# Designing a minibinder for a bacterial CRM domain-containing protein

The target is a bacterial CRM domain-containing protein, or possibly one domain of it.

Target sequence: MSKILYITGKQARYLRGLGHHLSPLVMIGKDGLTDNLREALEAVLVAHELVKVKIQDGCPHSREGAAELLSNQTKSRIAQIIGKTFLLYRENQELKDDQKIKLPSTK

Starting binder sequence: SFKRLIRRYLREIKRYMEEIKRLRAEAAKVDPELAQHIKEALEDAEEAQAEVKAAEAAGVDSEEEREELEELVDNVESFVVIYRRALRLLNQ

Structure prediction before any mutation:
Amino acid sequence: MSKILYITGKQARYLRGLGHHLSPLVMIGKDGLTDNLREALEAVLVAHELVKVKIQDGCPHSREGAAELLSNQTKSRIAQIIGKTFLLYRENQELKDDQKIKLPSTK
Amino acid sequence: SFKRLIRRYLREIKRYMEEIKRLRAEAAKVDPELAQHIKEALEDAEEAQAEVKAAEAAGVDSEEEREELEELVDNVESFVVIYRRALRLLNQ
Repeated sequence: MSKILYITGKQARYLRGLGHHLSPLVMIGKDGLTDNLREALEAVLVAHELVKVKIQDGCPHSREGAAELLSNQTKSRIAQIIGKTFLLYRENQELKDDQKIKLPSTK
Repeated sequence: SFKRLIRRYLREIKRYMEEIKRLRAEAAKVDPELAQHIKEALEDAEEAQAEVKAAEAAGVDSEEEREELEELVDNVESFVVIYRRALRLLNQ
């Protein structure tokens, strides 16, 4: 199904709270958005639904630009841009219920 | 200086709030529920603006205060990114 989805500000605030203490498991360095980086990001999103990405010195992309490109490539949603990091969220329906992030209601 | 930093942050927040207002107006034409969510984000941005103004009045310059102010500004920018993207995706 190719339905376009967005997260609300309420959901973004909730995800920011969850992500506040996350260590960045994915880092973008001087080589930018490589295939290996995308594959690592995909694996983390599958496992955890929420990932903090860090932009290291030498990265050729702005933080907003990198977030948009990776969001497009992984079909994830941007929940926050802060400092040299951003949070990406993607629901994984195959996770056990107690492993899934429960977003607050939009409607 | 701290005063110069505060003035920069207030300019940035004002710019982001104008963009959020523009996004709200655009959303109202195609998705009234999205427009309501953007209105709530604008209210959050107004609170962030008030906090930065209060910090200006207090005049307390510390590393903790500078980091807190930067977070406020970045969170307002995050709403711009989130909702600009939401509208872009809805218009595809």

All structures and binding effects here are computed predictions that experiments would have to confirm.

## N to W at position 75

Q: Binder N75, in helix 3, rests against target R16 and hydrogen-bonds to target Q80. Can N to W at position 75 be regarded as beneficial?

A: No, it is predicted to be highly detrimental. The candidate has no reliable placement on the target, so its contacts cannot explain why. The starting design stays.

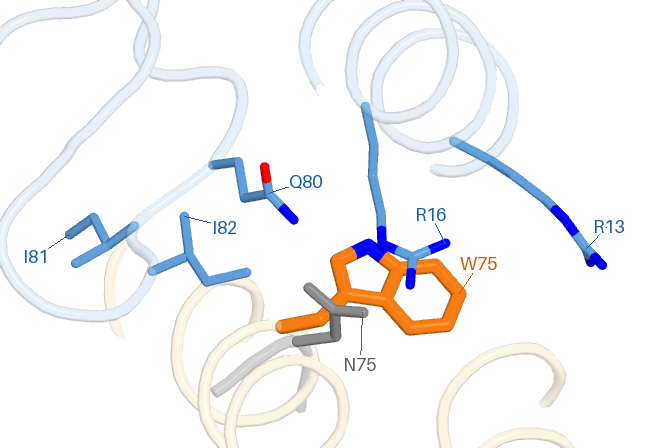
N to W at position 75, with the old side chain in gray, the new one in orange, and target R13, R16, Q80, I81 and I82 in blue. The close-ups each come from a single predicted structure, whose polar contacts are dashed; the text follows the consensus of the predictions, so the two can differ.

## I to K at position 82 and R to Y at position 85

Q: In helix 3, binder I82 touches target A79, while binder R85 hydrogen-bonds to target S71 and N72. Would you expect I to K at position 82 with R to Y at position 85 to loosen the binder's hold?

A: Yes, the predicted hold loosens greatly, and no convincing complex forms. A charge in place of a hydrophobic contact may be costly, but the two substitutions' effects cannot be separated. Both are dropped.

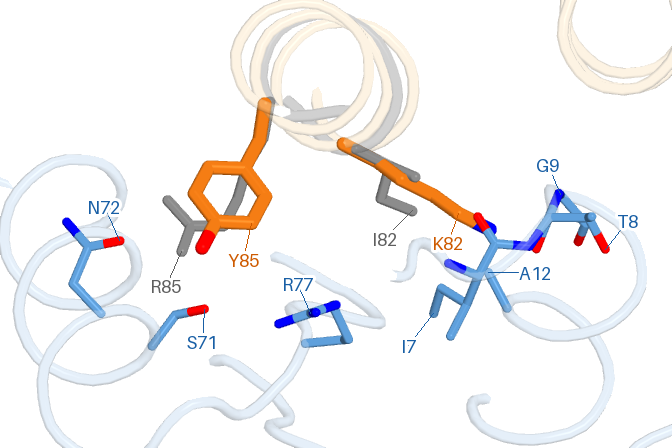
I to K at position 82 and R to Y at position 85, overlaid on the earlier pose, with target I7, T8, G9, S71 and N72.

## L to I at position 34

Q: Binder L34, in helix 2, lies against target Y6. Is it true that L to I at position 34 would leave binding unaffected?

A: Yes, predicted binding is essentially unaffected. I34 still meets target Y6, and binder R85 gains packing against target S71. Either hydrophobic side chain seems to suit the aromatic ring, and L34 stays.

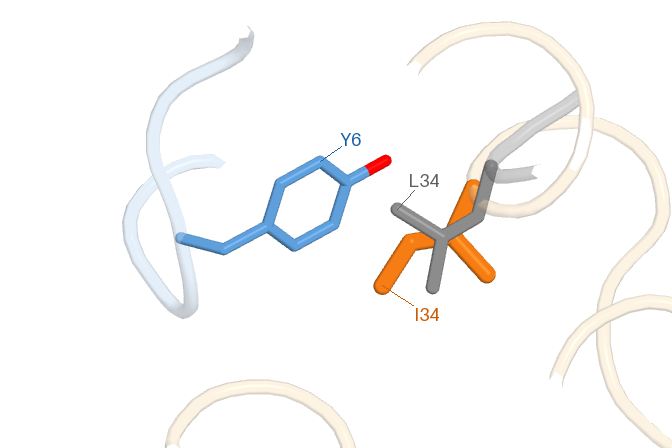
L to I at position 34, with target Y6.

## D to N at position 74

Q: Binder D74, in helix 3, forms a salt bridge with target R63, touches target I82 and hydrogen-bonds to the backbone of target G83. Good or bad for binding: D to N at position 74?

A: Very bad, by prediction, and the binder's position becomes uncertain. Asparagine is nearly the same size but neutral, which suggests that the carboxylate matters for pairing with arginine and accepting the backbone hydrogen bond. D74 stays.

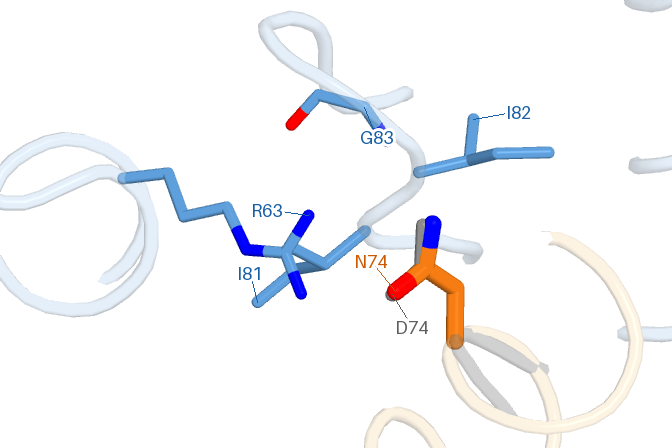
D to N at position 74, overlaid on the earlier pose, with target R63, I81, I82 and G83.

## N to T at position 75 and E to K at position 77

Q: Binder N75 contacts target R16 and Q80. On the same helix, binder E77 forms a salt bridge with target R63, close to the like-charged target E64. Does N to T at position 75 with E to K at position 77 reduce the binder's hold?

A: Yes, the computed hold is much reduced, with no dependable bound arrangement. Lysine could repel target R63, though the threonine may also contribute. Neither is kept.

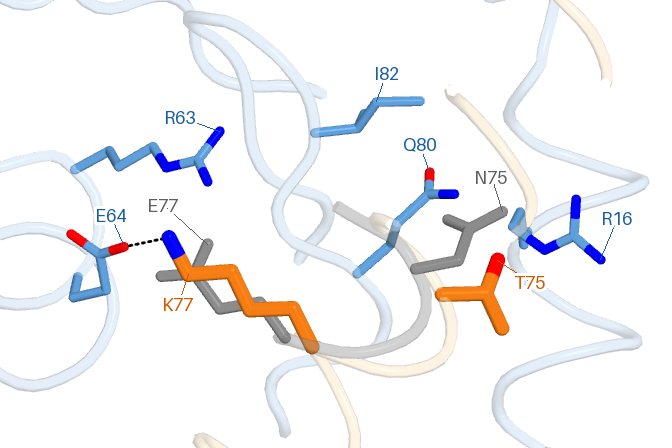
N to T at position 75 and E to K at position 77, with target R16, R63, E64 and Q80.

## Y to F at position 83

Q: Binder Y83, in helix 3, sits against target T8 and G9 and hydrogen-bonds to that glycine's backbone. After Y to F at position 83, how well does the binder bind?

A: Better than before, the prediction says, and this becomes the best design so far. F83 keeps only the contact with target T8. The ring appears to be the useful part, and the hydroxyl's hydrogen bond may not repay the cost of removing it from water.

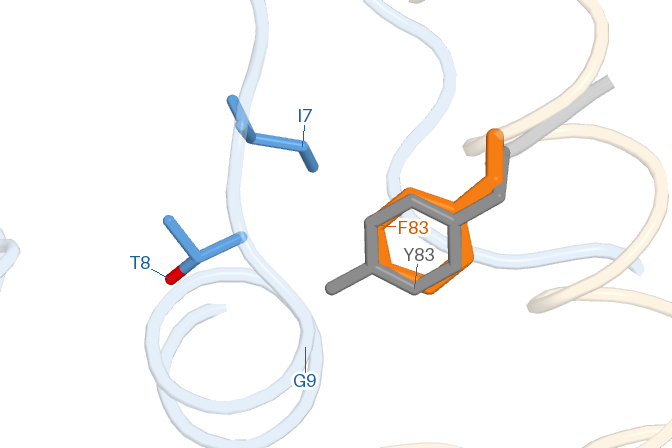
Y to F at position 83, with target I7, T8 and G9.

## N to W at position 75, alongside F83

Q: In the design carrying F83, binder N75 hydrogen-bonds to target R16 and Q80 and leans on that arginine. Can N to W at position 75 be regarded as beneficial here?

A: No, it is strongly detrimental to modelled binding. The complex is too uncertain to reveal a cause, and N75 stays.

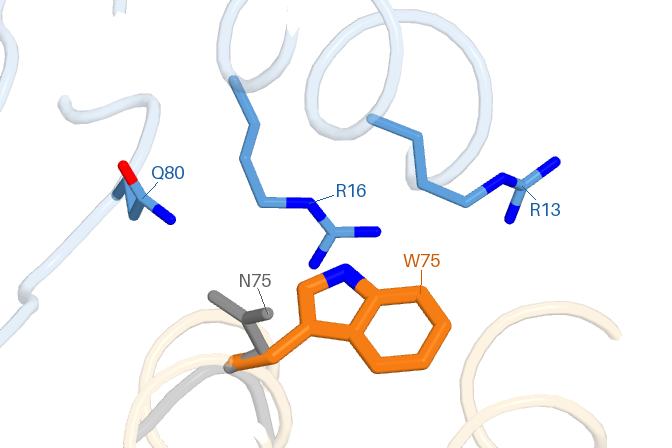
N to W at position 75, overlaid on the earlier pose, with target R13, R16 and Q80.

## R to F at position 85

Q: Binder R85 hydrogen-bonds to S71 and N72 on a target helix. Would you expect R to F at position 85 to loosen the hold?

A: No, the predicted hold is about the same. F85 lies against target S71, N72 and R77 without those hydrogen bonds, suggesting that they are dispensable. The substitution is not adopted.

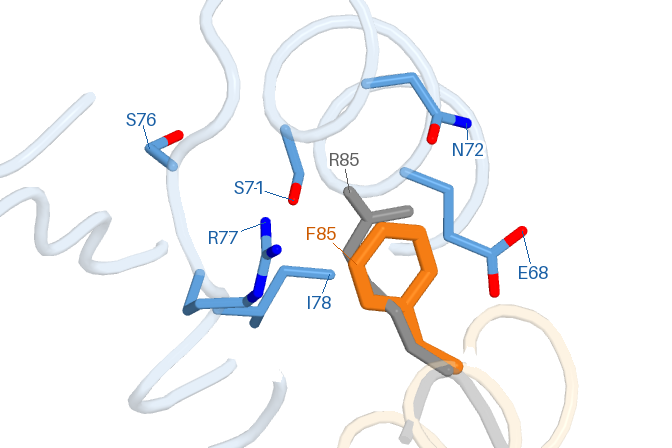
R to F at position 85, with target E68, S71, N72 and R77.

## E to S at position 77

Q: Binder E77 pairs with target R63 but sits near the negative target E64. Is it true that E to S at position 77 would leave binding unaffected?

A: No, computed binding drops sharply. S77 hardly reaches target R63, and binder R84 loses its salt bridge with target E64. The glutamate's attraction to arginine apparently outweighs any nearby repulsion, and E77 stays.

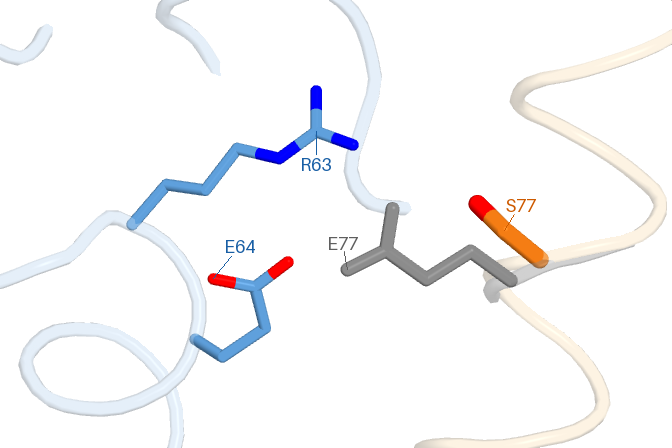
E to S at position 77, with target R63 and E64.

## S to K at position 78

Q: Binder S78, in helix 3, meets a target strand, touching its Q80 and hydrogen-bonding to the backbone of its I81. Good or bad for binding: S to K at position 78?

A: Bad, with a large predicted loss and no trustworthy docking. A long, charged lysine probably cannot reproduce serine's close approach to the backbone. S78 stays.

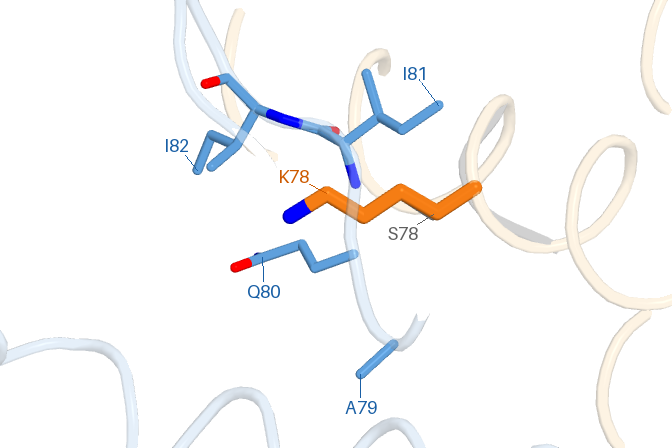
S to K at position 78, overlaid on the earlier pose, with target A79, Q80, I81 and I82.

## A to M at position 86

Q: Binder A86, late in helix 3, nestles against target Y6. Does A to M at position 86 reduce how well the binder holds on?

A: Yes, the expected hold is far weaker, and the binder cannot be placed with confidence. There may be too little room beside the target's ring for methionine. A86 stays.

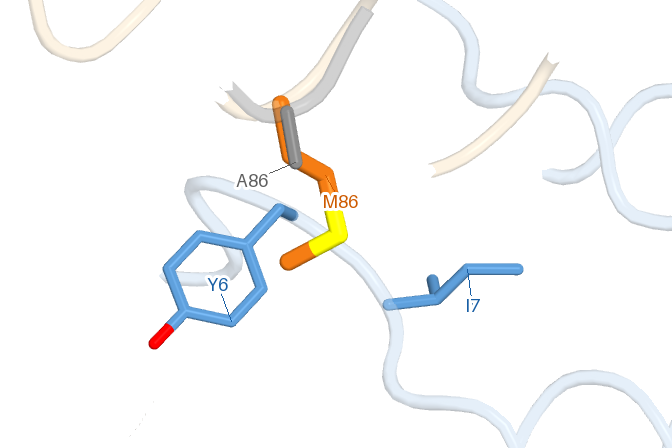
A to M at position 86, overlaid on the earlier pose, with target Y6 and I7.

## R to S at position 85

Q: Binder R85 still hydrogen-bonds to target S71 and N72. After R to S at position 85, how well does the binder bind?

A: It is predicted to bind better, and S85 joins F83 in the best design so far. Serine only grazes target S71, so direct contacts do not explain the gain. Perhaps a small residue lets the helix settle more easily than arginine or phenylalanine does.

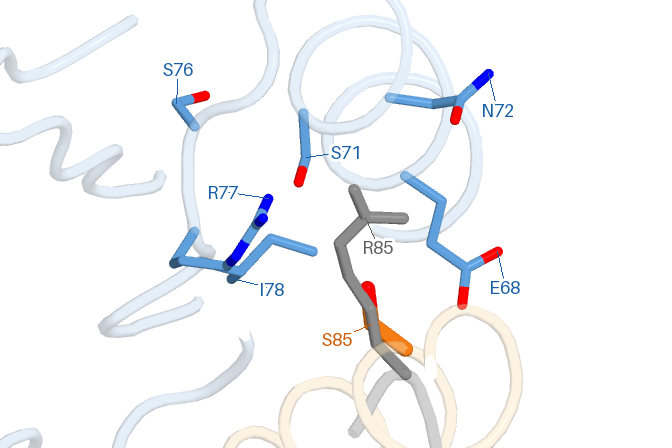
R to S at position 85, with target E68, S71, N72 and R77.

## N to D at position 75

Q: Binder N75 touches target R16 and hydrogen-bonds to target Q80. Can N to D at position 75 be regarded as beneficial?

A: No, predicted binding is far worse, with no well-defined complex. The nearby target arginine seems insufficient to make an acid welcome, possibly because partly burying a charge is costly. N75 stays.

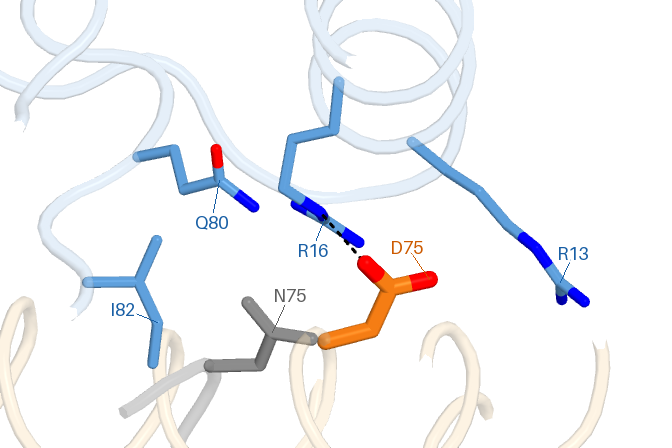
N to D at position 75, with target R13, R16, Q80 and I82.

## E to D at position 33

Q: Binder E33, in helix 2, only brushes target Y6. Would you expect E to D at position 33 to loosen the hold?

A: No, the modelled hold is essentially unchanged. D33 makes similarly faint contact, so side-chain length probably matters little at this edge. Binder N75 gains a hydrogen bond to target R16 without evident benefit, and E33 stays.

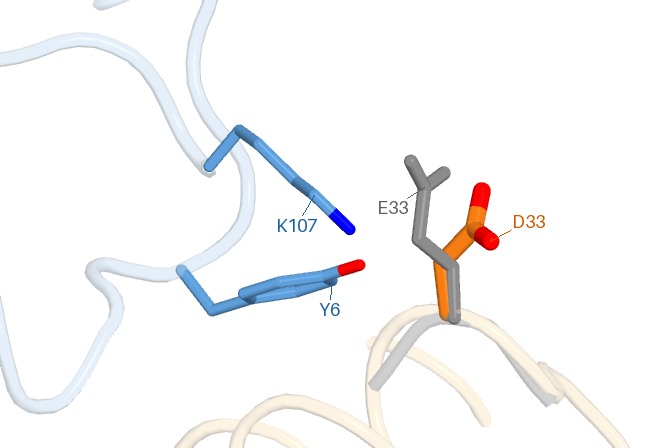
E to D at position 33, with target Y6 and K107.

## D to S at position 44

Q: Binder D44, in helix 2, forms a salt bridge with target R13. Is it true that D to S at position 44 would leave binding unaffected?

A: Yes, computed binding is about the same. S44 hydrogen-bonds to target R13, so a neutral polar partner appears sufficient for this arginine. The design retains D44.

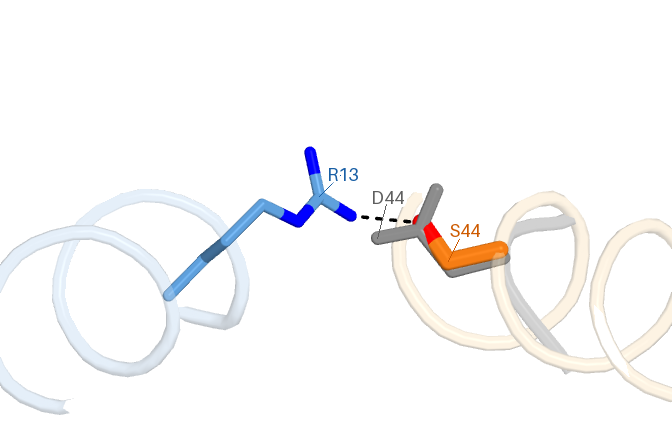
D to S at position 44, with target R13.

## N to W at position 75, alongside F83 and S85

Q: In the design carrying F83 and S85, binder N75 rests on target R16 and hydrogen-bonds to target Q80. Good or bad for binding: N to W at position 75?

A: Good: predicted binding improves, and W75 is carried forward. It spreads across target A12, R13, R16 and Q80, where a broad ring plausibly suits the alanine and the arginines' long chains and flat charged ends.

This candidate differs from the previous W75 candidate only in having S85 in place of R85. Tryptophan's predicted benefit therefore depends on a residue about three helical turns away, though the contacts do not show how.

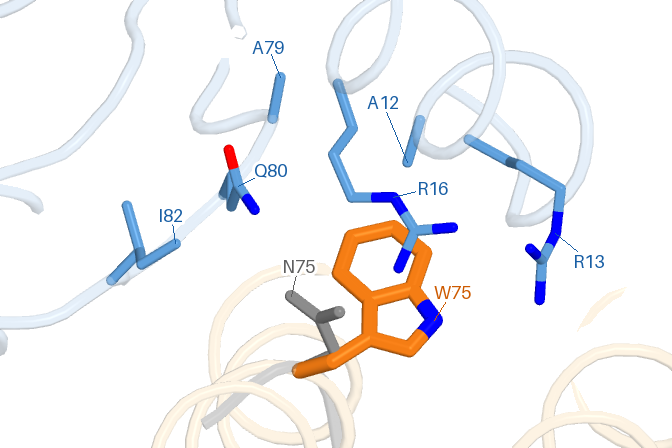
N to W at position 75, with target A12, R13, R16 and Q80.

## D to L at position 74

Q: Binder D74 still pairs with target R63, touches target I82 and hydrogen-bonds to the backbone of target G83. Does D to L at position 74 reduce the hold?

A: Yes, the predicted hold falls steeply, leaving no credible bound position. Leucine can make neither the salt bridge nor the hydrogen bond. Together with the asparagine result, this points to a need for the carboxylate. D74 stays.

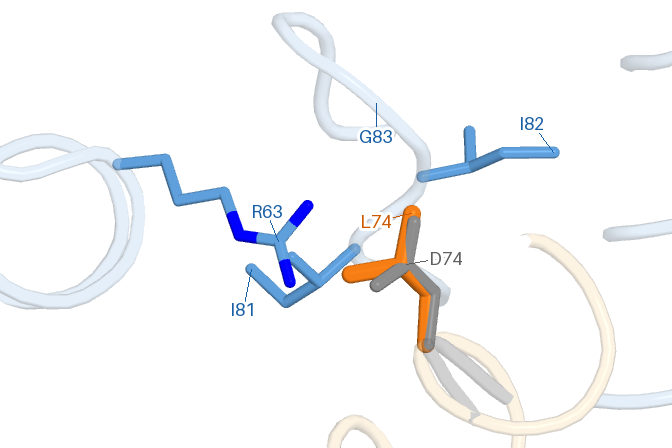
D to L at position 74, overlaid on the earlier pose, with target R63, I81, I82 and G83.

## F to Y at position 83

Q: Binder F83 lies against target T8. After F to Y at position 83, how well does the binder bind?

A: Less well than before, by prediction. Y83 keeps that contact and regains the hydrogen bond to the backbone of target G9, but D31, in a binder loop, loses its hydrogen bond to target Y6. Accommodating the hydroxyl may shift neighboring contacts. F83 stays.

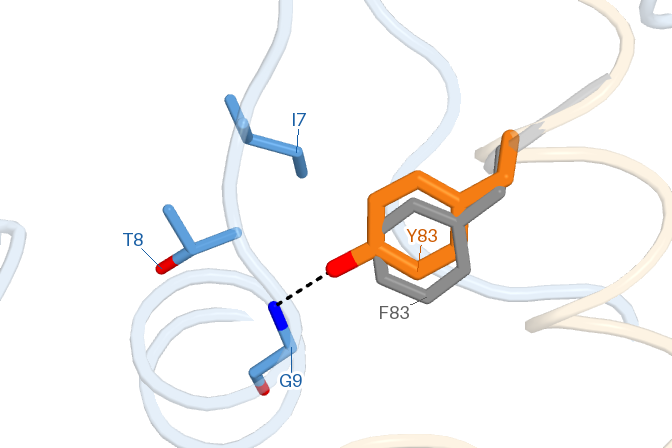
F to Y at position 83, with target I7, T8 and G9.

## L to A at position 72 and L to Q at position 89

Q: In helix 3, binder L72 has no consistent contact with the target, while binder L89 touches target L5 and R77. Can L to A at position 72 with L to Q at position 89 be regarded as beneficial?

A: Yes, the pair improves predicted binding, and both are kept. A72 likewise makes no lasting contact, while Q89 preserves leucine's contacts and adds a hydrogen bond to target R77. That bond may help, but alanine could also act through the binder's own packing, so neither earns the credit alone.

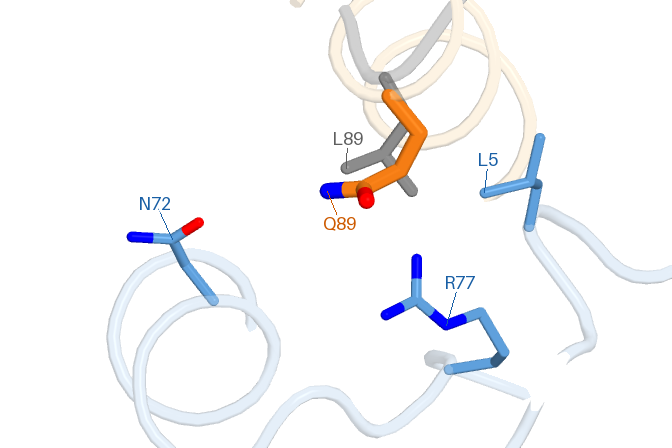
L to Q at position 89, with target L5, N72 and R77.

## The resulting design

The best design overall carries L to A at position 72, N to W at position 75, Y to F at position 83, R to S at position 85 and L to Q at position 89. It is predicted to bind far better than the start, with a confidently modelled interface.

Final binder sequence: SFKRLIRRYLREIKRYMEEIKRLRAEAAKVDPELAQHIKEALEDAEEAQAEVKAAEAAGVDSEEEREELEEAVDWVESFVVIFRSALRQLNQ

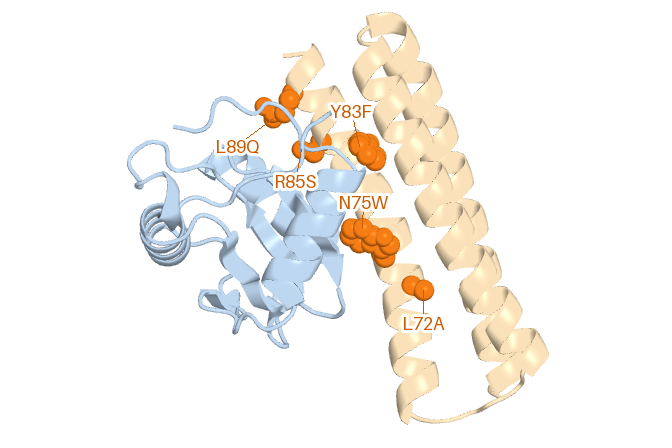
The whole final complex, with the target in pale blue, the binder in pale orange and the side chains that differ from the start as orange spheres.

## What this target wants from a binder

The predictions favor an interface carried by binder helix 3. They favor acids at binder positions 74 and 77 facing target R63, a small hydrogen-bonding residue at 78 against the target strand, and a small side chain at 86 beside target Y6. Hydrophobic binder I82 is sensible to retain, although it is never changed alone.

They also favor phenylalanine over tyrosine at binder position 83, serine at 85 and, once that serine is present, tryptophan at 75. Binder A72 and Q89 are favored as a pair. Helix 2 appears more tolerant, accepting the modest substitutions at 33, 34 and 44.

The predictions argue against removing the binder's charge at 74 or 77, putting long side chains at 78 or 86, placing aspartate at 75, or combining W75 with R85.